# Minibinder variants against deoxyribose-phosphate aldolase

The target was deoxyribose-phosphate aldolase from Caldicellulosiruptor saccharolyticus.

Target sequence: MTKKEIAKFIDHTFLKSNATHADIKKLCDEALKYSFASVCVNPYYVKVCKEYLKDSPVKVATVVGFPLGATSMKTKIFEAKEAFEDGADEIDMVINIGALLEGNVDYVYEEIKNIVDIARGYKNKIVKVIIETSELSDQQKIEACKIVMDAGADFVKTSTGFSKSGAKYEDILLMRKVVGDKIKIKASGGIRTYEDALEMIEAGASRIGTSSGVAIVSED

Starting binder sequence: HQTEAEFEAEIAAEAAELTRVMRARFRRRMKRRGGPPTDEERREHEAELQRALDSIRRAFELLR

Co-folded model of the target and the binder:
Amino acid sequence: MTKKEIAKFIDHTFLKSNATHADIKKLCDEALKYSFASVCVNPYYVKVCKEYLKDSPVKVATVVGFPLGATSMKTKIFEAKEAFEDGADEIDMVINIGALLEGNVDYVYEEIKNIVDIARGYKNKIVKVIIETSELSDQQKIEACKIVMDAGADFVKTSTGFSKSGAKYEDILLMRKVVGDKIKIKASGGIRTYEDALEMIEAGASRIGTSSGVAIVSED
Amino acid sequence: HQTEAEFEAEIAAEAAELTRVMRARFRRRMKRRGGPPTDEERREHEAELQRALDSIRRAFELLR
Repeated sequence: MTKKEIAKFIDHTFLKSNATHADIKKLCDEALKYSFASVCVNPYYVKVCKEYLKDSPVKVATVVGFPLGATSMKTKIFEAKEAFEDGADEIDMVINIGALLEGNVDYVYEEIKNIVDIARGYKNKIVKVIIETSELSDQQKIEACKIVMDAGADFVKTSTGFSKSGAKYEDILLMRKVVGDKIKIKASGGIRTYEDALEMIEAGASRIGTSSGVAIVSED
Repeated sequence: HQTEAEFEAEIAAEAAELTRVMRARFRRRMKRRGGPPTDEERREHEAELQRALDSIRRAFELLR
């Protein structure tokens, strides 16, 4: 797989709390230069990214309930609506991890379903659902993937990048076994090299969330 | 509907392919790093492989 081919899998990410417009402009410039799939930014920057990228195929992704997943369902719904109205093409929402750990699967399903329903009221929007694999047992990962798929999301995603660890090869294989071809997989967290990205794609990831996109596609 | 023998054969086939793939990955990583694997590197590889094999079996069992 060529580096140009891998670039099309990359959601080029800058989610640090100390981000500035200069950082976001640089992120967008890099995404244009290397033809990344998207930029992934905090919601404050969606409008400026959308304007900067308006004449290109590069998408704008943002986050909902990020990174802890512990805001109320109503608040996540409002975040999703606002993100799409601001022009986001894609959102990466975090499940309520605590609810999943306690077995409240109906709450987790309802939250995802409500946000998916909002996305379907707009044209060509994508919902990716972060399950935070590092906090889950294998049984809980399988259950979360089923919930995400049944709620009609477009992707299930491994990690926020803010927890104990990020994407693991075995987790992508597990998630792929559960979701088959029905929904796509995004791998994120700790993916820094060309080999890291290639391994996740080979395991079944259709998107890679990384802040190291330039390094991955420029590696000598 | 599948028999117990067919179920175990399917797991064994996927486990064999996974083992082959992960060993090839480990060899490529060691070649880039330069030199033979250390004992620690071998232990980490085997642990990663075992976690992946265990995860795949659990998925087969839970989706049966």

Every structure here, and every gain, loss or tie in binding, was computed rather than measured.

## Round 1: A52Y and F60W

Two mutations enlarged side chains on binder helix 2, where Ala52 rested against the target's Glu170 and Phe60 against its Lys177. For this variant, predicted affinity declined from the starting design, which remained the current lead. The complex could not be modelled reliably. Either larger ring might have crowded the interface.

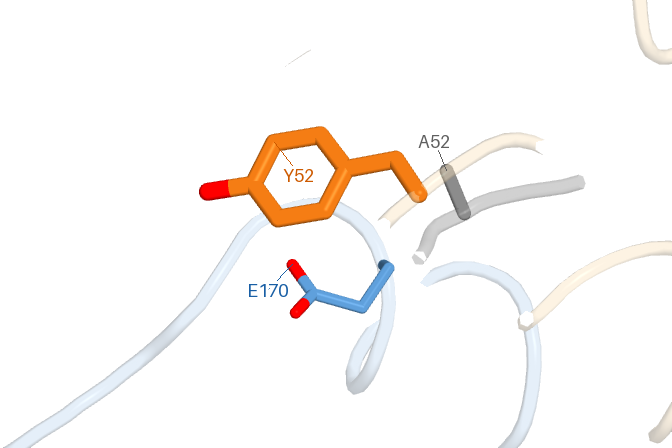
A52Y beside target Glu170, with the old side chain gray, the new one orange and target residues blue. The close-ups each come from a single predicted structure, whose polar contacts are dashed; a bond that most other predictions lack is treated as absent in the text.

## Round 2: R25Y

Tyrosine replaced Arg25 on binder helix 1, which lay against target Tyr169 and Glu199. The computed effect on binding was negative, and no dependable binding geometry emerged. A flexible, positive side chain probably suited the acidic surroundings better than a rigid, neutral ring.

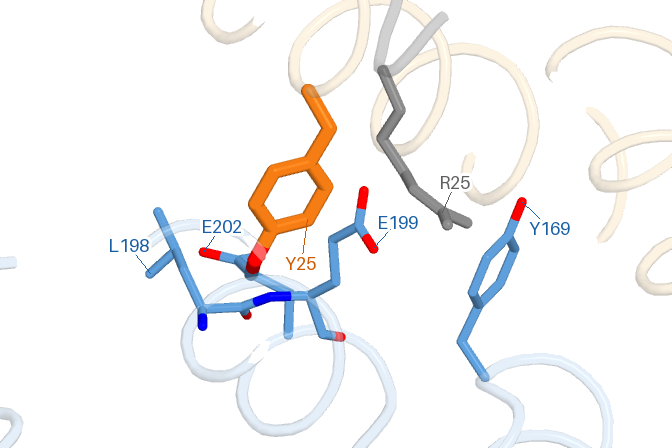
R25Y with target Tyr169, Leu198, Glu199 and Glu202.

## Round 3: S55A

This mutation removed the hydroxyl through which Ser55, on binder helix 2, hydrogen-bonded to target Asp138. The predicted binding outlook was neutral, and the current lead kept its serine. Alanine only grazed target Asp138 and Leu174, so the hydrogen bond seemed to be worth little.

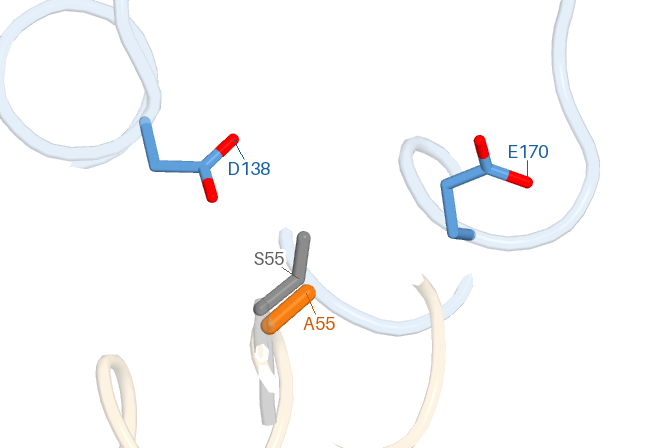
S55A near target Asp138 and Glu170.

## Round 4: R29P and R58L

Both mutations replaced salt-bridging binder arginines: Arg29 on helix 1 paired with target Glu199, and Arg58 on helix 2 with target Asp138. In the prediction, the variant behaved as a compromised binder and was dropped. It had no trustworthy placement on the target. Proline lacks the backbone hydrogen that helices rely on, making it a plausible cause, though this pair alone could not establish that.

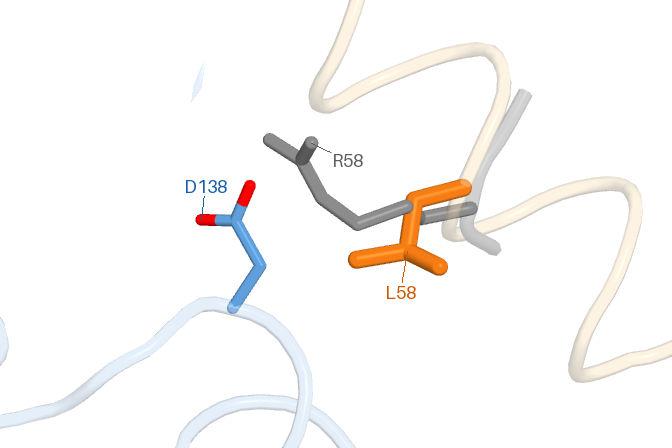
R58L next to target Asp138.

## Round 5: A52N

Binder Ala52, which sat against target Glu170, became asparagine. Predicted affinity declined, and the alanine stayed. The model was too uncertain to give new contacts. Asparagine is larger, more polar and less comfortable in a helix than alanine, and any of these could have mattered.

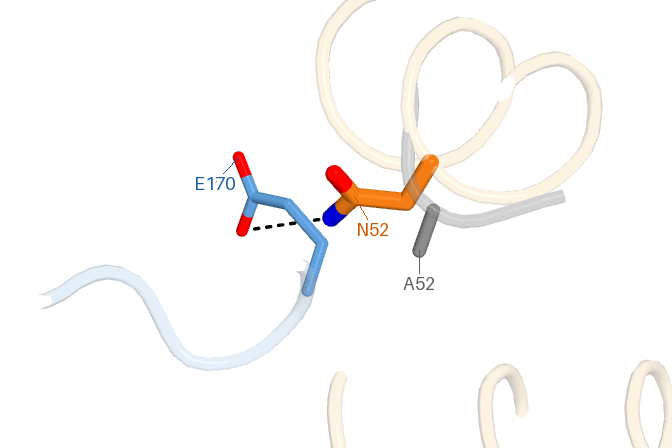
A52N alongside target Glu170.

## Round 6: L18Y and F60V

Leu18 on binder helix 1, touching target Leu173, became tyrosine, while Phe60, touching target Lys177, became valine. The modelled effect on binding was neutral, and neither was kept.

Tyr18 still met target Leu173 and also hydrogen-bonded to its backbone, whereas Val60 hardly reached Lys177. Binder Glu14 and Ile56 picked up that lysine as some other helix 2 contacts fell away. Gains and losses may have cancelled.

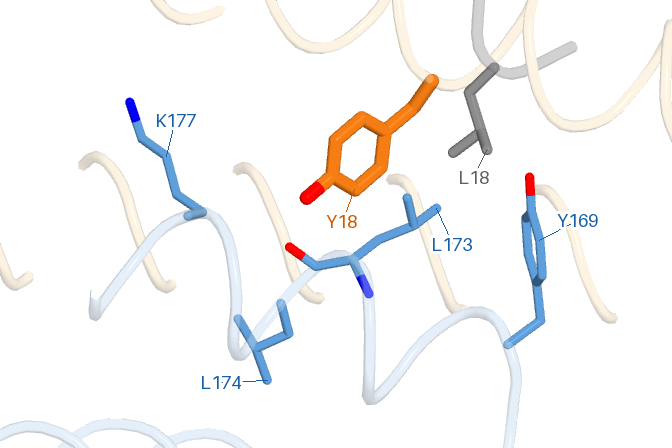
L18Y among target Tyr169, Leu173, Leu174 and Lys177.

## Round 7: R51M

Methionine replaced Arg51 on binder helix 2, the salt-bridge partner of target Glu170. The computed outlook for binding was neutral, leaving the current lead in place. Met51 made no lasting target contact, while binder Arg28 came against target Glu195. The bridge looked dispensable, as ion pairs exposed to water often are.

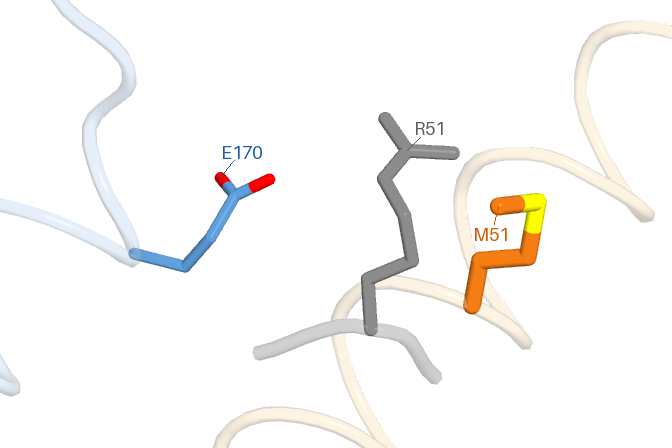
R51M with target Glu170.

## Round 8: E14D and S55A

Glu14 on binder helix 1, which just brushed target Lys177, was shortened to aspartate, and Ser55 again gave up its hydrogen bond to target Asp138. The variant was modelled as a weaker binder and set aside, with no reliable structure to inspect. Since S55A alone had been neutral, suspicion fell on E14D or the combination. Aspartate has less reach than glutamate and favors helices less.

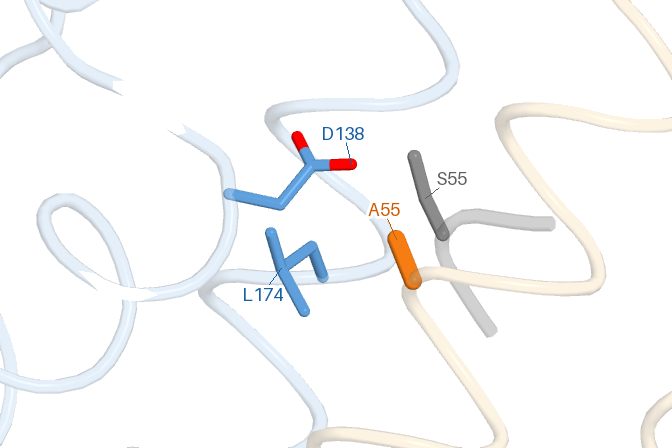
S55A beside target Asp138 and Leu174.

## Round 9: R58L

Binder Arg58, which leaned on target Asp138 and formed a salt bridge with it, became leucine, this time alone. For this variant, predicted affinity improved greatly, and it became the current lead.

Leu58 fitted against target Asp138, Gln139 and Ile142. Nearby packing rearranged: binder Ala59 gained target Ile142, binder Ile56 traded Leu173 for Lys177, and binder Leu63 traded Lys177 for Lys146. Covering the nonpolar Ile142 probably outweighed the lost charge pair. In hindsight, this pointed to proline as the problem in round 4.

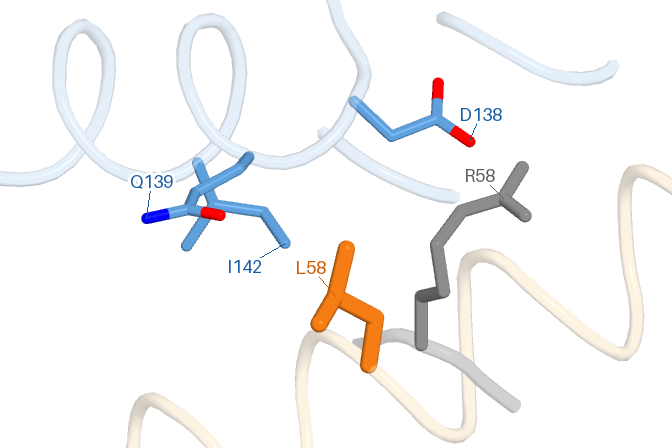
R58L with target Asp138, Gln139 and Ile142.

## Round 10: V21I and L63Q

Val21 on binder helix 1, in faint contact with target Tyr169, became isoleucine. Leu63, at the end of helix 2 against target Lys146 and Val178, became glutamine. The predicted effect on binding was negative, so both were discarded.

Ile21 met target Tyr169 and Gln63 hydrogen-bonded to the Val178 backbone, but binder Met22 lost Tyr169. Either that loss or the polar replacement for leucine could have been responsible.

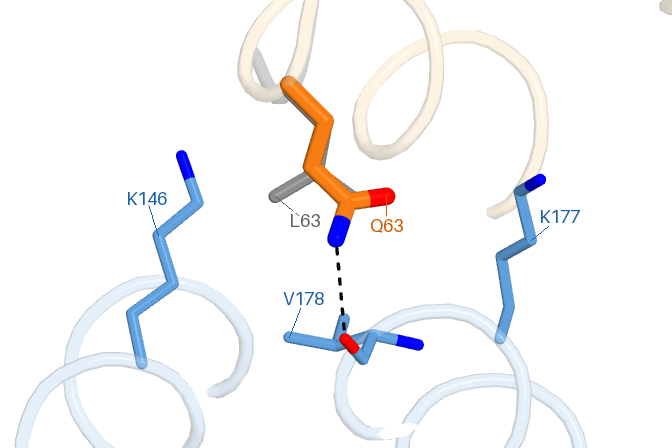
L63Q near target Lys146, Lys177 and Val178.

## Round 11: S55H and A59D

Histidine replaced binder Ser55, which hydrogen-bonded to target Asp138 and touched Leu174. One turn along, aspartate replaced Ala59, which faced target Ile142. The predicted binding outlook was strongly negative, and the current lead stood.

His55 retained a bond to Asp138, but Asp59 ended up against Leu174 and close to that same acid. The binder shifted, losing its Leu18, Met22 and Arg25 contacts on the target's Leu173 and Tyr169 patch. Charge repulsion was a likely contributor, although the bulk of histidine could not be excluded.

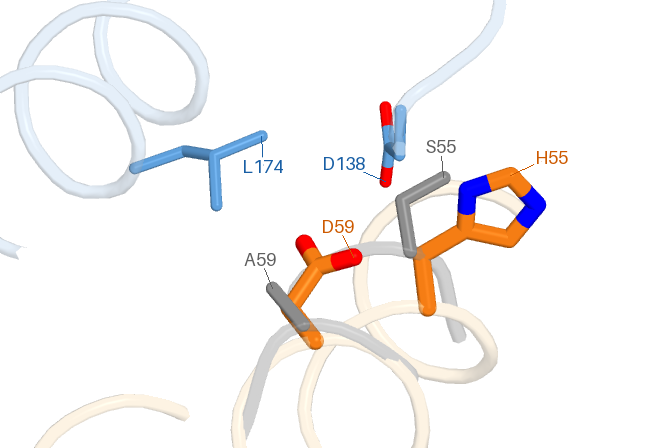
A59D and S55H with target Asp138 and Leu174, the old binder overlaid on the new pose.

## Round 12: R29K

Lysine preserved the charge of binder Arg29, which bridged to target Glu199. In the model, this variant bound about as well as the current lead and was not adopted. Lys29 scarcely reached Glu199, and binder Arg32 lost its bridge to target Glu195. Neither ion pair appeared essential.

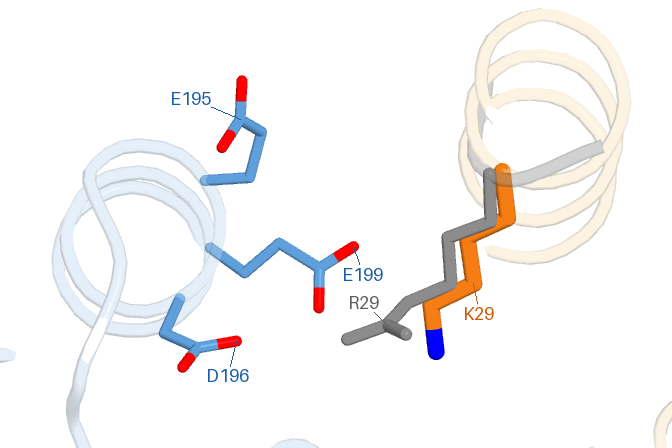
R29K with target Glu195, Asp196 and Glu199.

## Round 13: R51Y

Binder Arg51, still paired with target Glu170, became tyrosine. Predicted affinity fell steeply, and the mutation was rejected.

Tyr51 instead lay against target Asp138 and hydrogen-bonded to it, while binder Met22 came off target Tyr169. Methionine had been tolerated here, so the missing salt bridge was an unlikely explanation by itself. The ring may have disturbed how the helices sat.

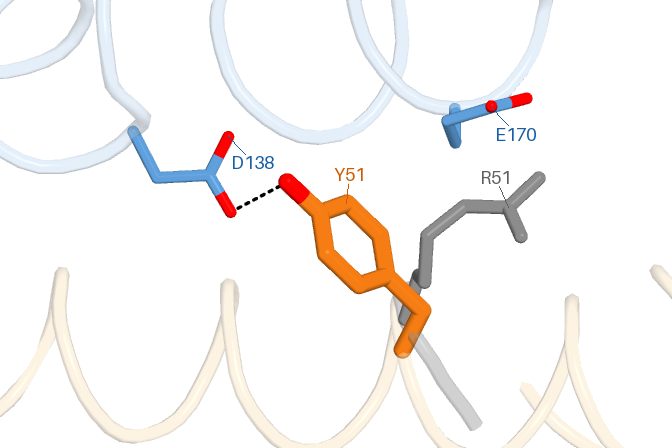
R51Y with target Asp138 and Glu170.

## Round 14: A52K

Lysine replaced binder Ala52, which only skimmed target Glu170 in the current lead. The computed effect on binding was severely negative, so alanine was retained.

Lys52 reached target Tyr169 and bridged to Glu199 in a displaced pose that cost binder Leu18 its contact with Leu173, and Met22 and Arg25 theirs with Tyr169. Together with rounds 1 and 5, this suggested that position 52 needed to stay small.

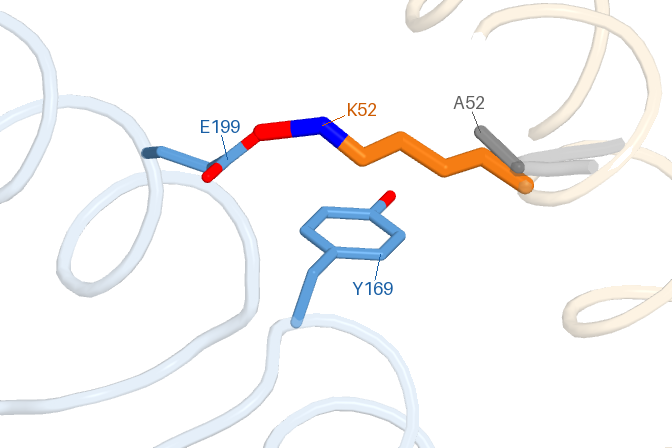
A52K with target Tyr169 and Glu199, the old binder superimposed on the new pose.

## Round 15: A59R

Binder Ala59, resting on target Ile142, became arginine. The modelled binding outlook was negative, and the current lead was unchanged.

Arg59 bridged to target Asp138 and Asp171 and hydrogen-bonded to the Glu170 backbone, but also approached the target's positive Lys141. The binder moved, again losing the usual helix 1 packing. With both charges faring poorly at position 59, limited room beside Ile142 seemed a common cause.

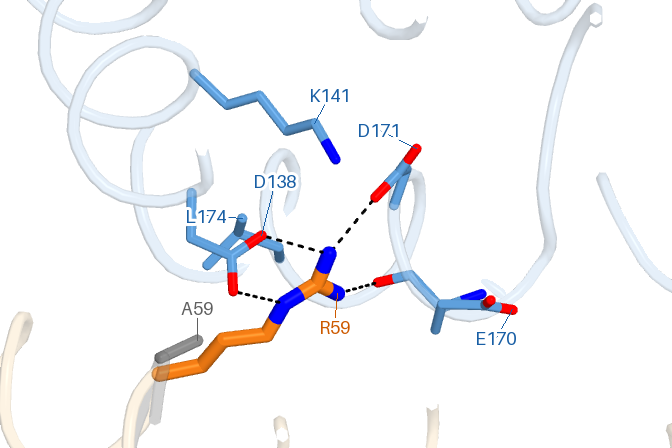
A59R with target Asp138, Lys141, Glu170, Asp171 and Leu174, the old binder laid over the new pose.

## Round 16: R25L and L58A

Leucine replaced binder Arg25, which touched target Tyr169 and bridged to Glu199. Alanine replaced Leu58, which covered target Asp138, Gln139 and Ile142. The variant was predicted to be a much poorer binder and went no further.

In a shifted pose, Leu25 met target Leu198 and Glu199, while Ala58 held no consistent contact. Losing the Leu58 packing probably hurt, but its share could not be separated from that of the lost arginine.

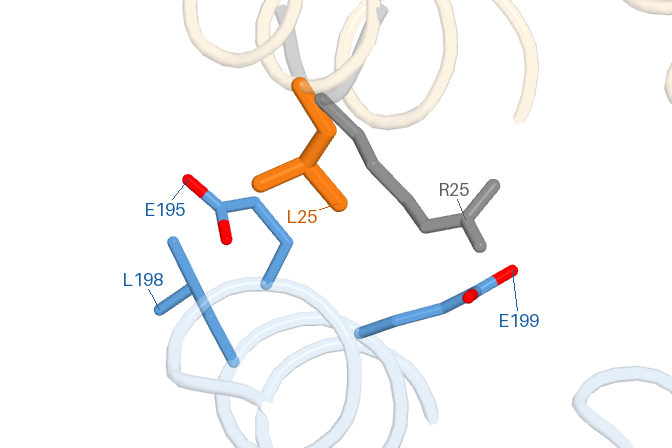
R25L with target Glu195, Leu198 and Glu199, the old binder aligned onto the new pose.

## Round 17: V21M and S55A

Binder Val21, at the edge of target Tyr169, became methionine. Ser55, bonded to target Asp138 and touching Leu174, became alanine. For this variant, predicted affinity improved, making it the current lead.

Met21 reached target Leu173 and Glu202, and Ala55 settled against Asp138 and Leu174. Binder Ile56 also gained target Leu174, and Arg29 a bridge to Asp196, although Arg51 lost its bridge to Glu170. Broader nonpolar packing was a plausible reason. S55A had been neutral before Leu58 was present, but neither mutation was tested alone on this background.

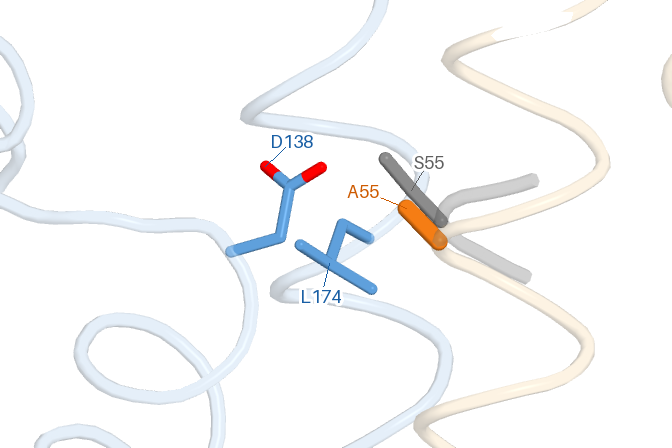
S55A against target Asp138 and Leu174.

## Round 18: F60I and L63V

Two binder residues became smaller and beta-branched: Phe60, against target Lys177, and Leu63, against target Lys146 and Val178. The expected effect on binding was negative, and neither was carried forward.

Ile60 still touched Lys177, but Val63 had no stable partner, and new contacts from binder Glu10 and Glu14 to that lysine apparently did not compensate. Valine may have been too short, though losing the phenyl ring could also have mattered.

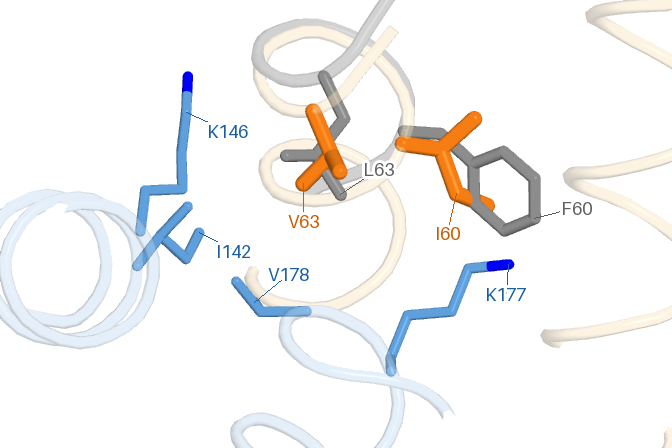
L63V and F60I with target Ile142, Lys146, Lys177 and Val178.

## The best design and what the target wants

The round 17 design, carrying V21M, S55A and R58L, ranked highest, with a confidently modelled interface and far better predicted binding than the start.

Final sequence: HQTEAEFEAEIAAEAAELTRMMRARFRRRMKRRGGPPTDEERREHEAELQRALDAIRLAFELLR

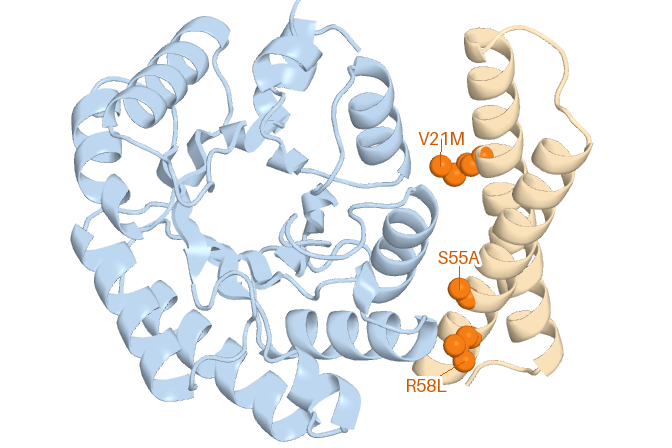
The whole final complex, with the target pale blue, the binder pale orange and side chains that differ from the start as orange spheres.

The predictions favored nonpolar packing along binder helix 2. The clearest case was leucine at 58, which covered target Ile142 together with Ala59 and Leu62. Alanine suited positions 52, 55 and 59, while Ile56, Phe60 and Leu63 supplied larger hydrophobic side chains for target Leu174, Lys177, Val178 and Lys146. Evidence at 60 and 63 came only from paired mutations.

On helix 1, the favored design placed hydrophobic Leu18, Met21 and Met22 over target Leu173 and Tyr169, with arginines at 25, 28, 29 and 32 facing the target's acidic Glu195, Asp196, Glu199 and Glu202.

The predictions argued against larger or charged residues at 52 and 59, tyrosine at 25 or 51, and probably proline within a helix. Several individual salt bridges and hydrogen bonds were expendable, and new ones did not rescue variants that pulled helix 1 out of its packing on Tyr169 and Leu173.